Minibinder design against a Streptomyces ferric siderophore reductase C-terminal domain-containing protein

Target sequence: MPQPGSTAPLIPLAKTLRQVAEVGPFFAVRTDPADPTAARAEGYVPLAELYEVGPGTDGTPSAARAPHSPRSPRSPHSPRLGGTSPALRHRHATVAGRLGTDETRVAASLSFQGLAGRLWSMAIGCAVLTGHVPDLGPERLWWHPELSAPNELWLPSPTPSSTPSPTPSSTTSPSLSPTPSPTTGSAPAPAPSPNPCPGDTGREAGTAPGAGAGAADVGLAQQVRTAVLDQHLIPLHRASAASGVSGALLWGNAGSALAGALMVLRDWLRTAPEAGAAAAAGPQGGASAQARALALARDLFAAEPLRESGHWLPDSRPPFRRTTCCLYYRVPGGGLCGDCVLPRVPGR

Starting binder sequence: MKKLNKKEFRKFLSAVKFFLFMFGGYFIDEDSDSTVDSDDLLENPDKYEDVLKKIYEKFTKIDDLEGELSFENFKEIMKEYKKELKK

All structures and effects on binding described here were predicted by computer, not measured.

1. The first candidate carried F21Y+F27L+G67H. Binder Phe21, in the first helix, lay against target Gly260, Met263, Pro318 and Pro319, among others, while Phe27 and Gly67 only grazed the target. Predicted binding was essentially unchanged, and the starting design was kept. Tyr21 gained a hydrogen bond to target Asp339 but lost the prolines, possibly an even trade, and Leu27 met target Tyr328 and Gly334.

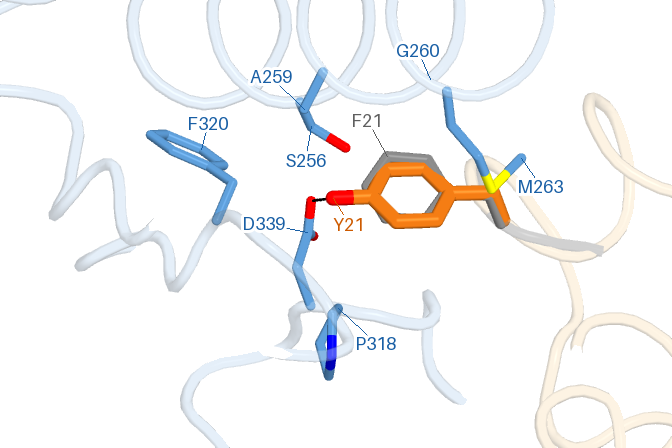
F21Y near target Gly260, Met263 and Asp339, with the old side chain gray, the new one orange and target residues blue. Each close-up shows one of several predicted models, with close polar atoms joined by dashes; some don't hold up in repeat predictions, and the text doesn't count them.

2. F18M+M22Q changed two first-helix residues: Phe18, which touched target Phe26, Gly117, Gly260, Ala261 and Val264, and Met22, which touched target Gln113 and Ala257. The pair was predicted to strengthen binding and was carried forward. Both new side chains kept those partners, while the binder shifted to reach target Pro150 and Asn151. Flexible methionine may have eased the shift, and glutamine may suit the polar Gln113.

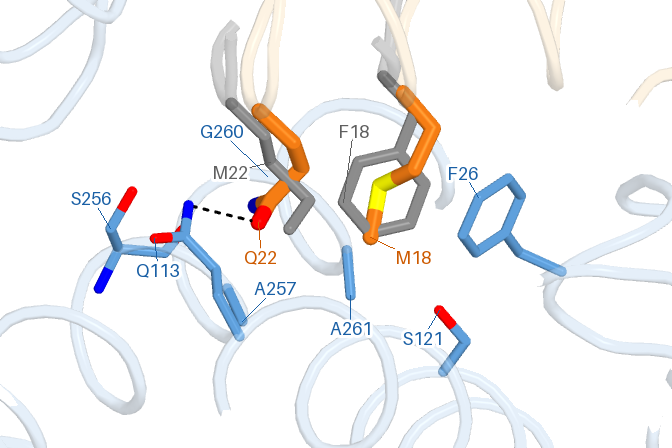
F18M+M22Q near target Phe26, Gln113 and Ala257.

3. In D29T+L42W, binder Asp29 had no lasting target contact, and Leu42 made a backbone hydrogen bond to target Arg317. This candidate ranked far worse than the best design so far. Trp42 lay against target Met263 instead, and the contacts with Pro150 and Asn151 disappeared, suggesting that the bulky ring displaced the binder.

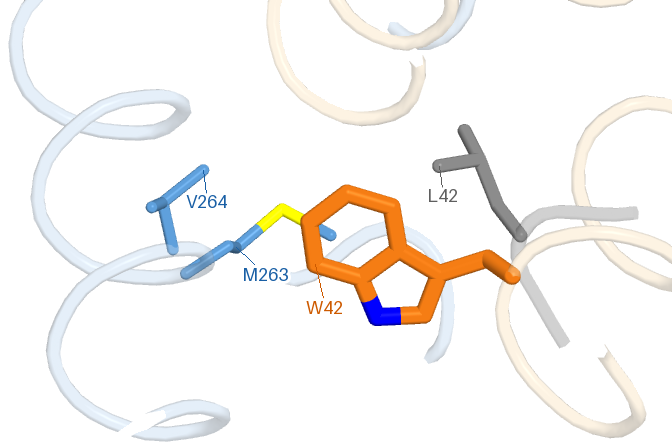
L42W near target Met263 and Val264.

4. E66L+F71N replaced Glu66, a loop residue with no regular partner, and Phe71, which rested on target Leu99 from the fourth helix. Predicted binding weakened sharply. Neither new residue engaged the target, and binder Phe21 slipped off target Pro318 and Pro319. A small, polar asparagine probably could not replace the hydrophobic contact.

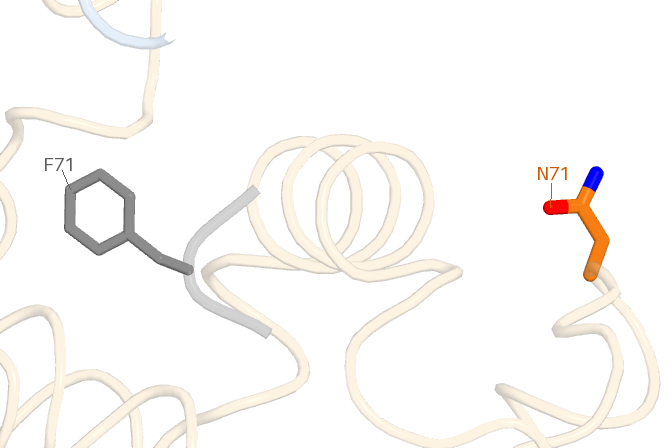
F71N, with the old binder overlaid on the new pose and no target residue near enough to draw.

5. Next came F23L+Y26F+E30L. Binder Phe23 touched target Leu110 and Tyr328, Tyr26 touched target Leu99, Tyr328 and Val331, and Glu30 had no stable contact. The candidate ranked much worse. It could not be placed reliably on the target, so contacts offered no explanation.

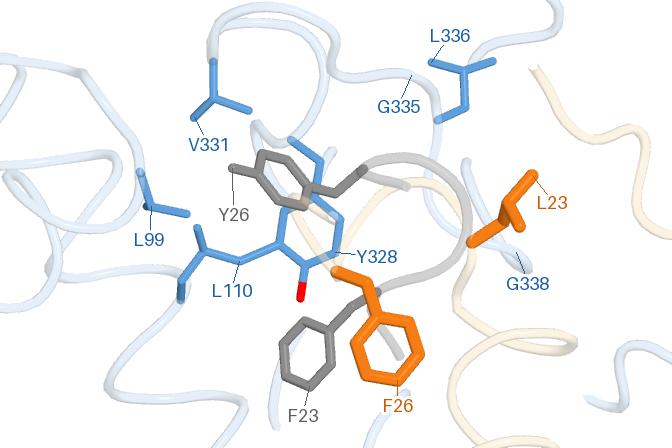
F23L+Y26F overlaid on the earlier design's pose, near target Leu99, Leu110 and Tyr328.

6. Y26K+K54R altered first-strand Tyr26, with its contacts to target Leu99, Tyr328 and Val331, and third-helix Lys54, which had no steady partner. It was predicted to boost binding greatly and became the best design so far. Lys26 packed against target Leu336 and formed a backbone-to-backbone hydrogen bond with it. In the shifted pose, binder Phe21 bonded likewise to target Gly338, and Ile28 reached target Gly333 and Gly334. Since Arg54 stayed unengaged, the likelier cause was the strand settling along this target loop, though neither mutation was tested alone.

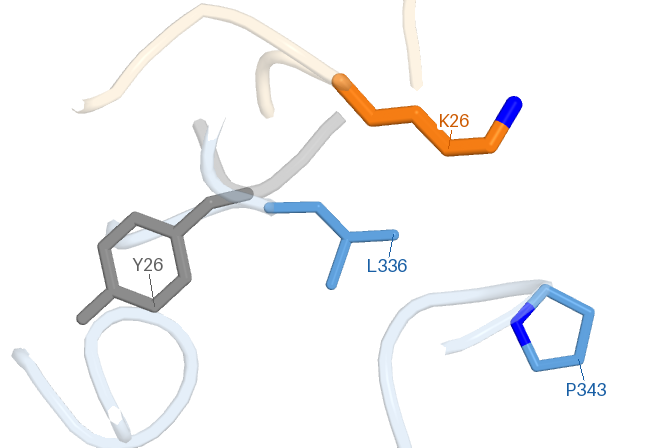
Y26K near target Leu336 and Pro343, with the old binder overlaid on the new pose.

7. K26S+E84L exchanged the lysine on target Leu336 and binder Glu84, which touched target Thr271 and sat near the like-charged Asp267. The result ranked far worse. Ser26 kept the backbone bond but lost the packing, Leu84 made no lasting contact, and binder Ile28 left target Gly334 and Gly335. Serine may have been too short to support the strand, outweighing any relief of charge repulsion.

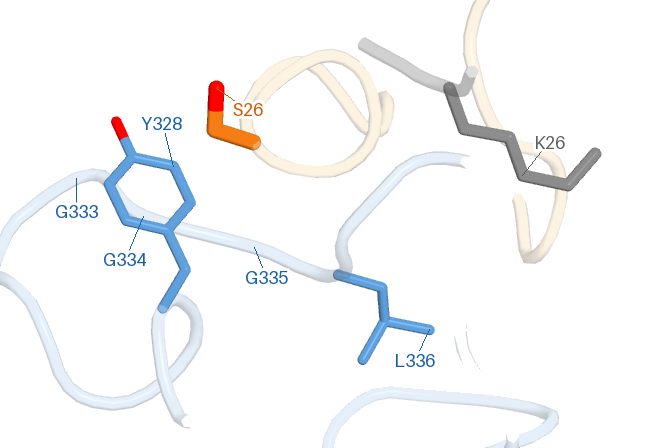
K26S near target Gly335 and Leu336, with the old binder overlaid on the new pose.

8. F21M+F23L removed two binder rings, Phe21 from the site around target Gly260 and Phe23 from target Leu110 and Tyr328. Together the mutations were predicted to diminish binding substantially. Met21 retained nearly all the old contacts, whereas Leu23 lost Leu110, which pointed tentatively to position 23.

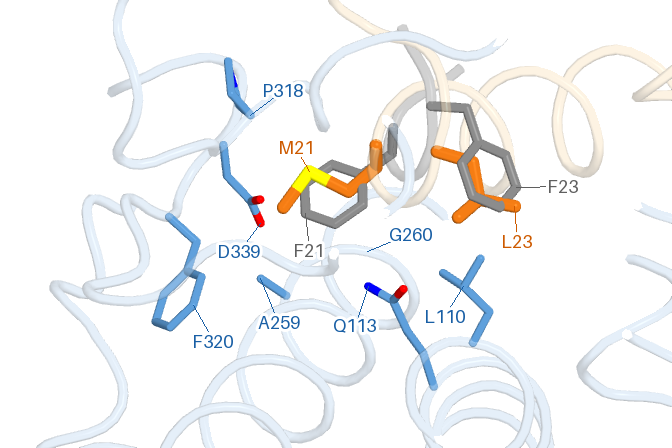
F21M+F23L near target Leu110, Gly260 and Pro318.

9. D33E+D64G changed the aspartates that formed salt bridges with target Arg348 and Arg98, respectively. The ranking hardly moved, and the mutations were not adopted. Glu33 only brushed Arg348, and Gly64 only brushed target Ser148, so neither bridge appeared essential.

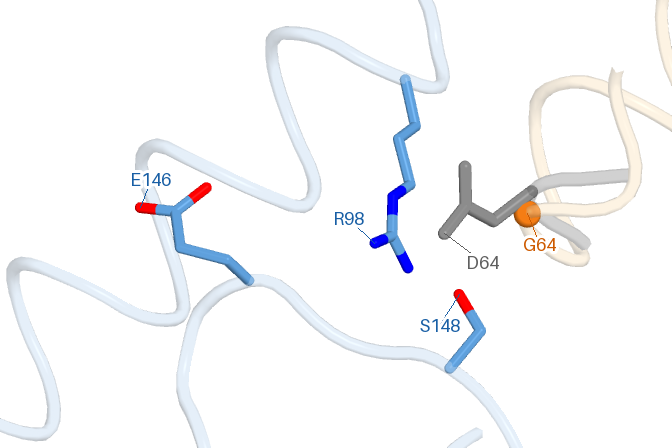
D64G near target Arg98, Glu146 and Ser148.

10. D33A+S34N involved second-strand neighbours: Asp33, paired with target Arg348, and Ser34, which just reached it. This candidate ranked far below the best design so far. Both positions lost contact, and the binder shifted, giving up packing on target Gly333, Gly334 and Leu336. Given candidate 9, a negative charge nearby may have mattered more than the bridge itself, or Asn34 may have been responsible.

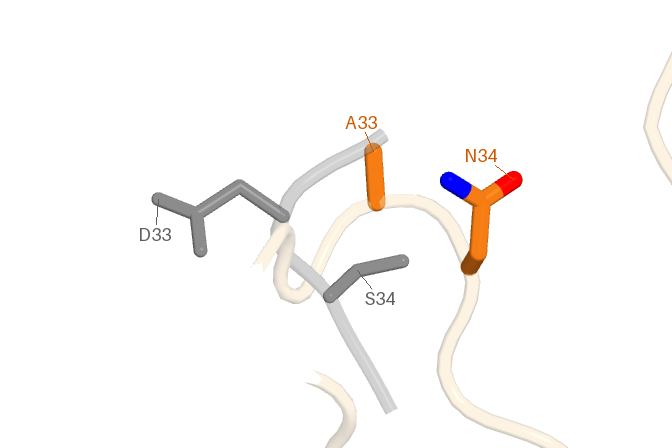
D33A+S34N, with the old binder overlaid on the new pose and no target residue near enough to draw.

11. F21H+K26E+L85Y replaced Phe21 at the target's Gly260 site, Lys26 on target Leu336 and Leu85 on target Arg317. Binding was predicted to weaken greatly. His21 hydrogen-bonded to target Ser256 and Gly260, but the backbone bonds to Gly338 and Leu336 were gone, and Tyr85 found no partner. Losing that backbone pairing plausibly outweighed the new polar contacts.

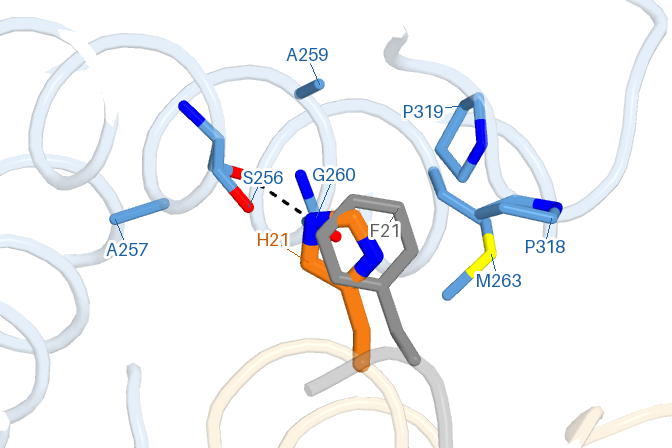
F21H near target Ser256, Gly260 and Met263.

12. F21Y+Q22F changed Phe21 at the same site along with Gln22, which lightly touched target Phe26, Gln113, Cys337 and Gly338. It ranked much worse. Tyr21 again bonded to target Asp339, and Phe22 packed against target Phe26, Gln113 and Ala257, but the binder moved and lost contacts with target Pro332, Gly335 and Arg348. As candidate 1 had tolerated Tyr21, bulk at position 22 was the likelier problem.

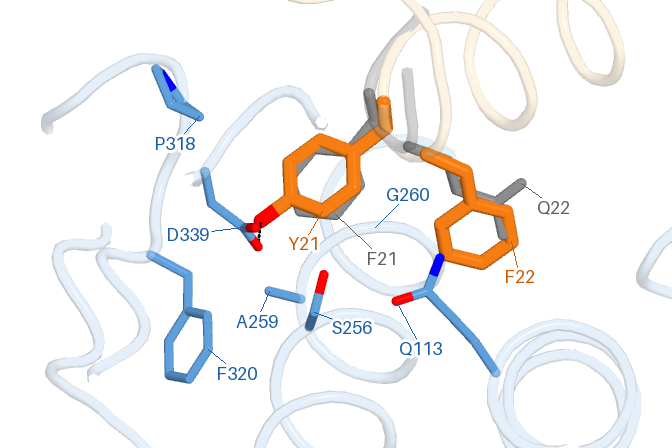
F21Y+Q22F near target Gln113, Gly260 and Asp339.

13. A15L+F21M+D63Y combined a mutation at the target's Gly260 site with changes to binder Ala15 and Asp63, which skimmed target Pro25 and Ser148, respectively. The set was predicted to strengthen binding and was carried forward. Leu15 and Tyr63 both packed against target Phe26 and Pro150, with Leu15 also covering Pro25, while Met21 preserved the bond to target Gly338. Burying this hydrophobic patch probably helped, although no mutation was isolated.

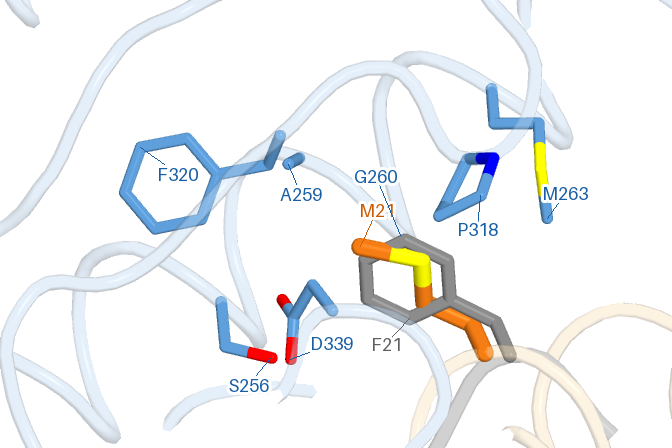
F21M near target Gly260, Met263 and Pro318.

14. In K11L+Y63L, leucines replaced Lys11, which lay on target Pro25, and Tyr63, which lay on target Phe26 and Pro150. Predicted binding diminished steeply. No reliable pose emerged, so the cause remained uncertain, though losing the aromatic packing was one possibility.

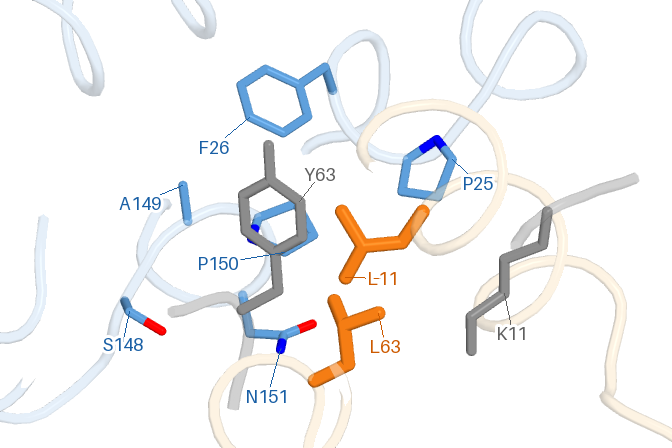
K11L+Y63L overlaid on the earlier design's pose, near target Pro25, Phe26 and Pro150.

15. M18G+F23Y+G25P altered Met18 on target Phe26, Gly260 and Ala261, Phe23 on target Tyr328, and Gly25, whose backbone bonded to target Leu336. The candidate ranked far worse. Its placement was too uncertain to read contacts from. In principle, glycine removes packing and destabilizes a helix, while proline restricts a turn and cannot donate a backbone hydrogen bond.

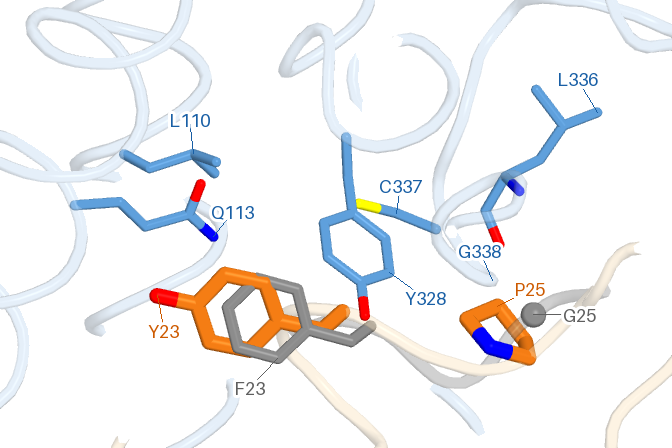
F23Y+G25P near target Leu110, Tyr328 and Leu336.

16. M18V+F23I+E84Q changed Met18 between target Phe26 and Gly260, Phe23 on target Tyr328, and Glu84 near target Asp267. A large weakening of binding was predicted. Val18 reached only target Phe26, Ile23 kept Tyr328, and Gln84 grazed Asp267. The shorter reach and lower helix preference of beta-branched side chains may have cost more than removing the like charge gained.

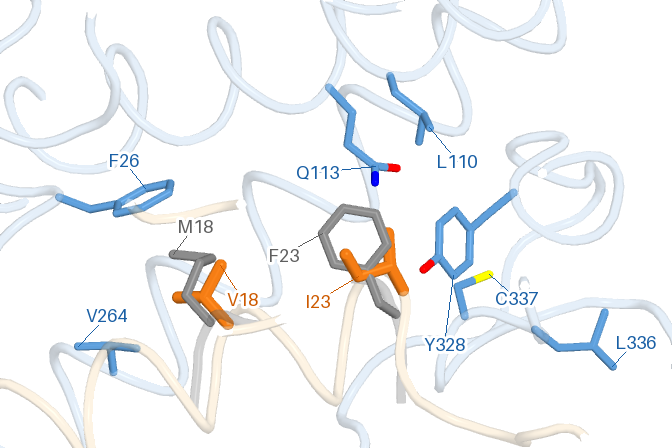
M18V+F23I near target Phe26, Val264 and Tyr328.

Candidate 13 was the best design overall. It carried A15L+F18M+F21M+M22Q+Y26K+K54R+D63Y and ranked far better than the start, with a confidently predicted interface.

Final binder sequence: MKKLNKKEFRKFLSLVKMFLMQFGGKFIDEDSDSTVDSDDLLENPDKYEDVLKRIYEKFTKIYDLEGELSFENFKEIMKEYKKELKK

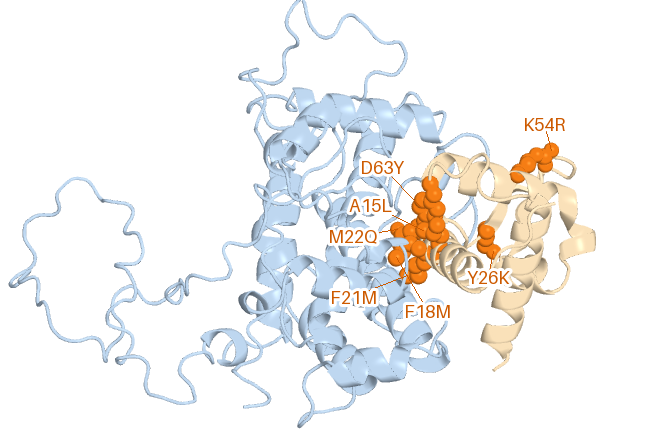
The final complex, with the target pale blue, the binder pale orange and side chains that differ from the start as orange spheres.

The predictions favored a first helix with sizeable hydrophobic side chains: methionine at 18 and methionine or phenylalanine at 21 over the target helix around Gly260, and phenylalanine at 23 against target Tyr328. Between them, glutamine at 22 suited target Gln113. Leucine at 15 and tyrosine at 63 covered the target patch of Pro25, Phe26 and Pro150. The predictions also favored backbone pairing with target Leu336 and Gly338 through binder Met21, Gly25 and Lys26, with Ile28 packed alongside and an acidic residue at 33 near target Arg348. Binder Lys7, Arg10 and Lys17 formed salt bridges with target Glu22, Glu274 and Asp267 but were never varied.

Changes to avoid, each seen only in combination with others, included small residues at binder position 18, histidine at 21, a ring at 22, proline at 25, serine or glutamate at 26, tryptophan at 42, and replacement of Phe23, Tyr63 or Phe71.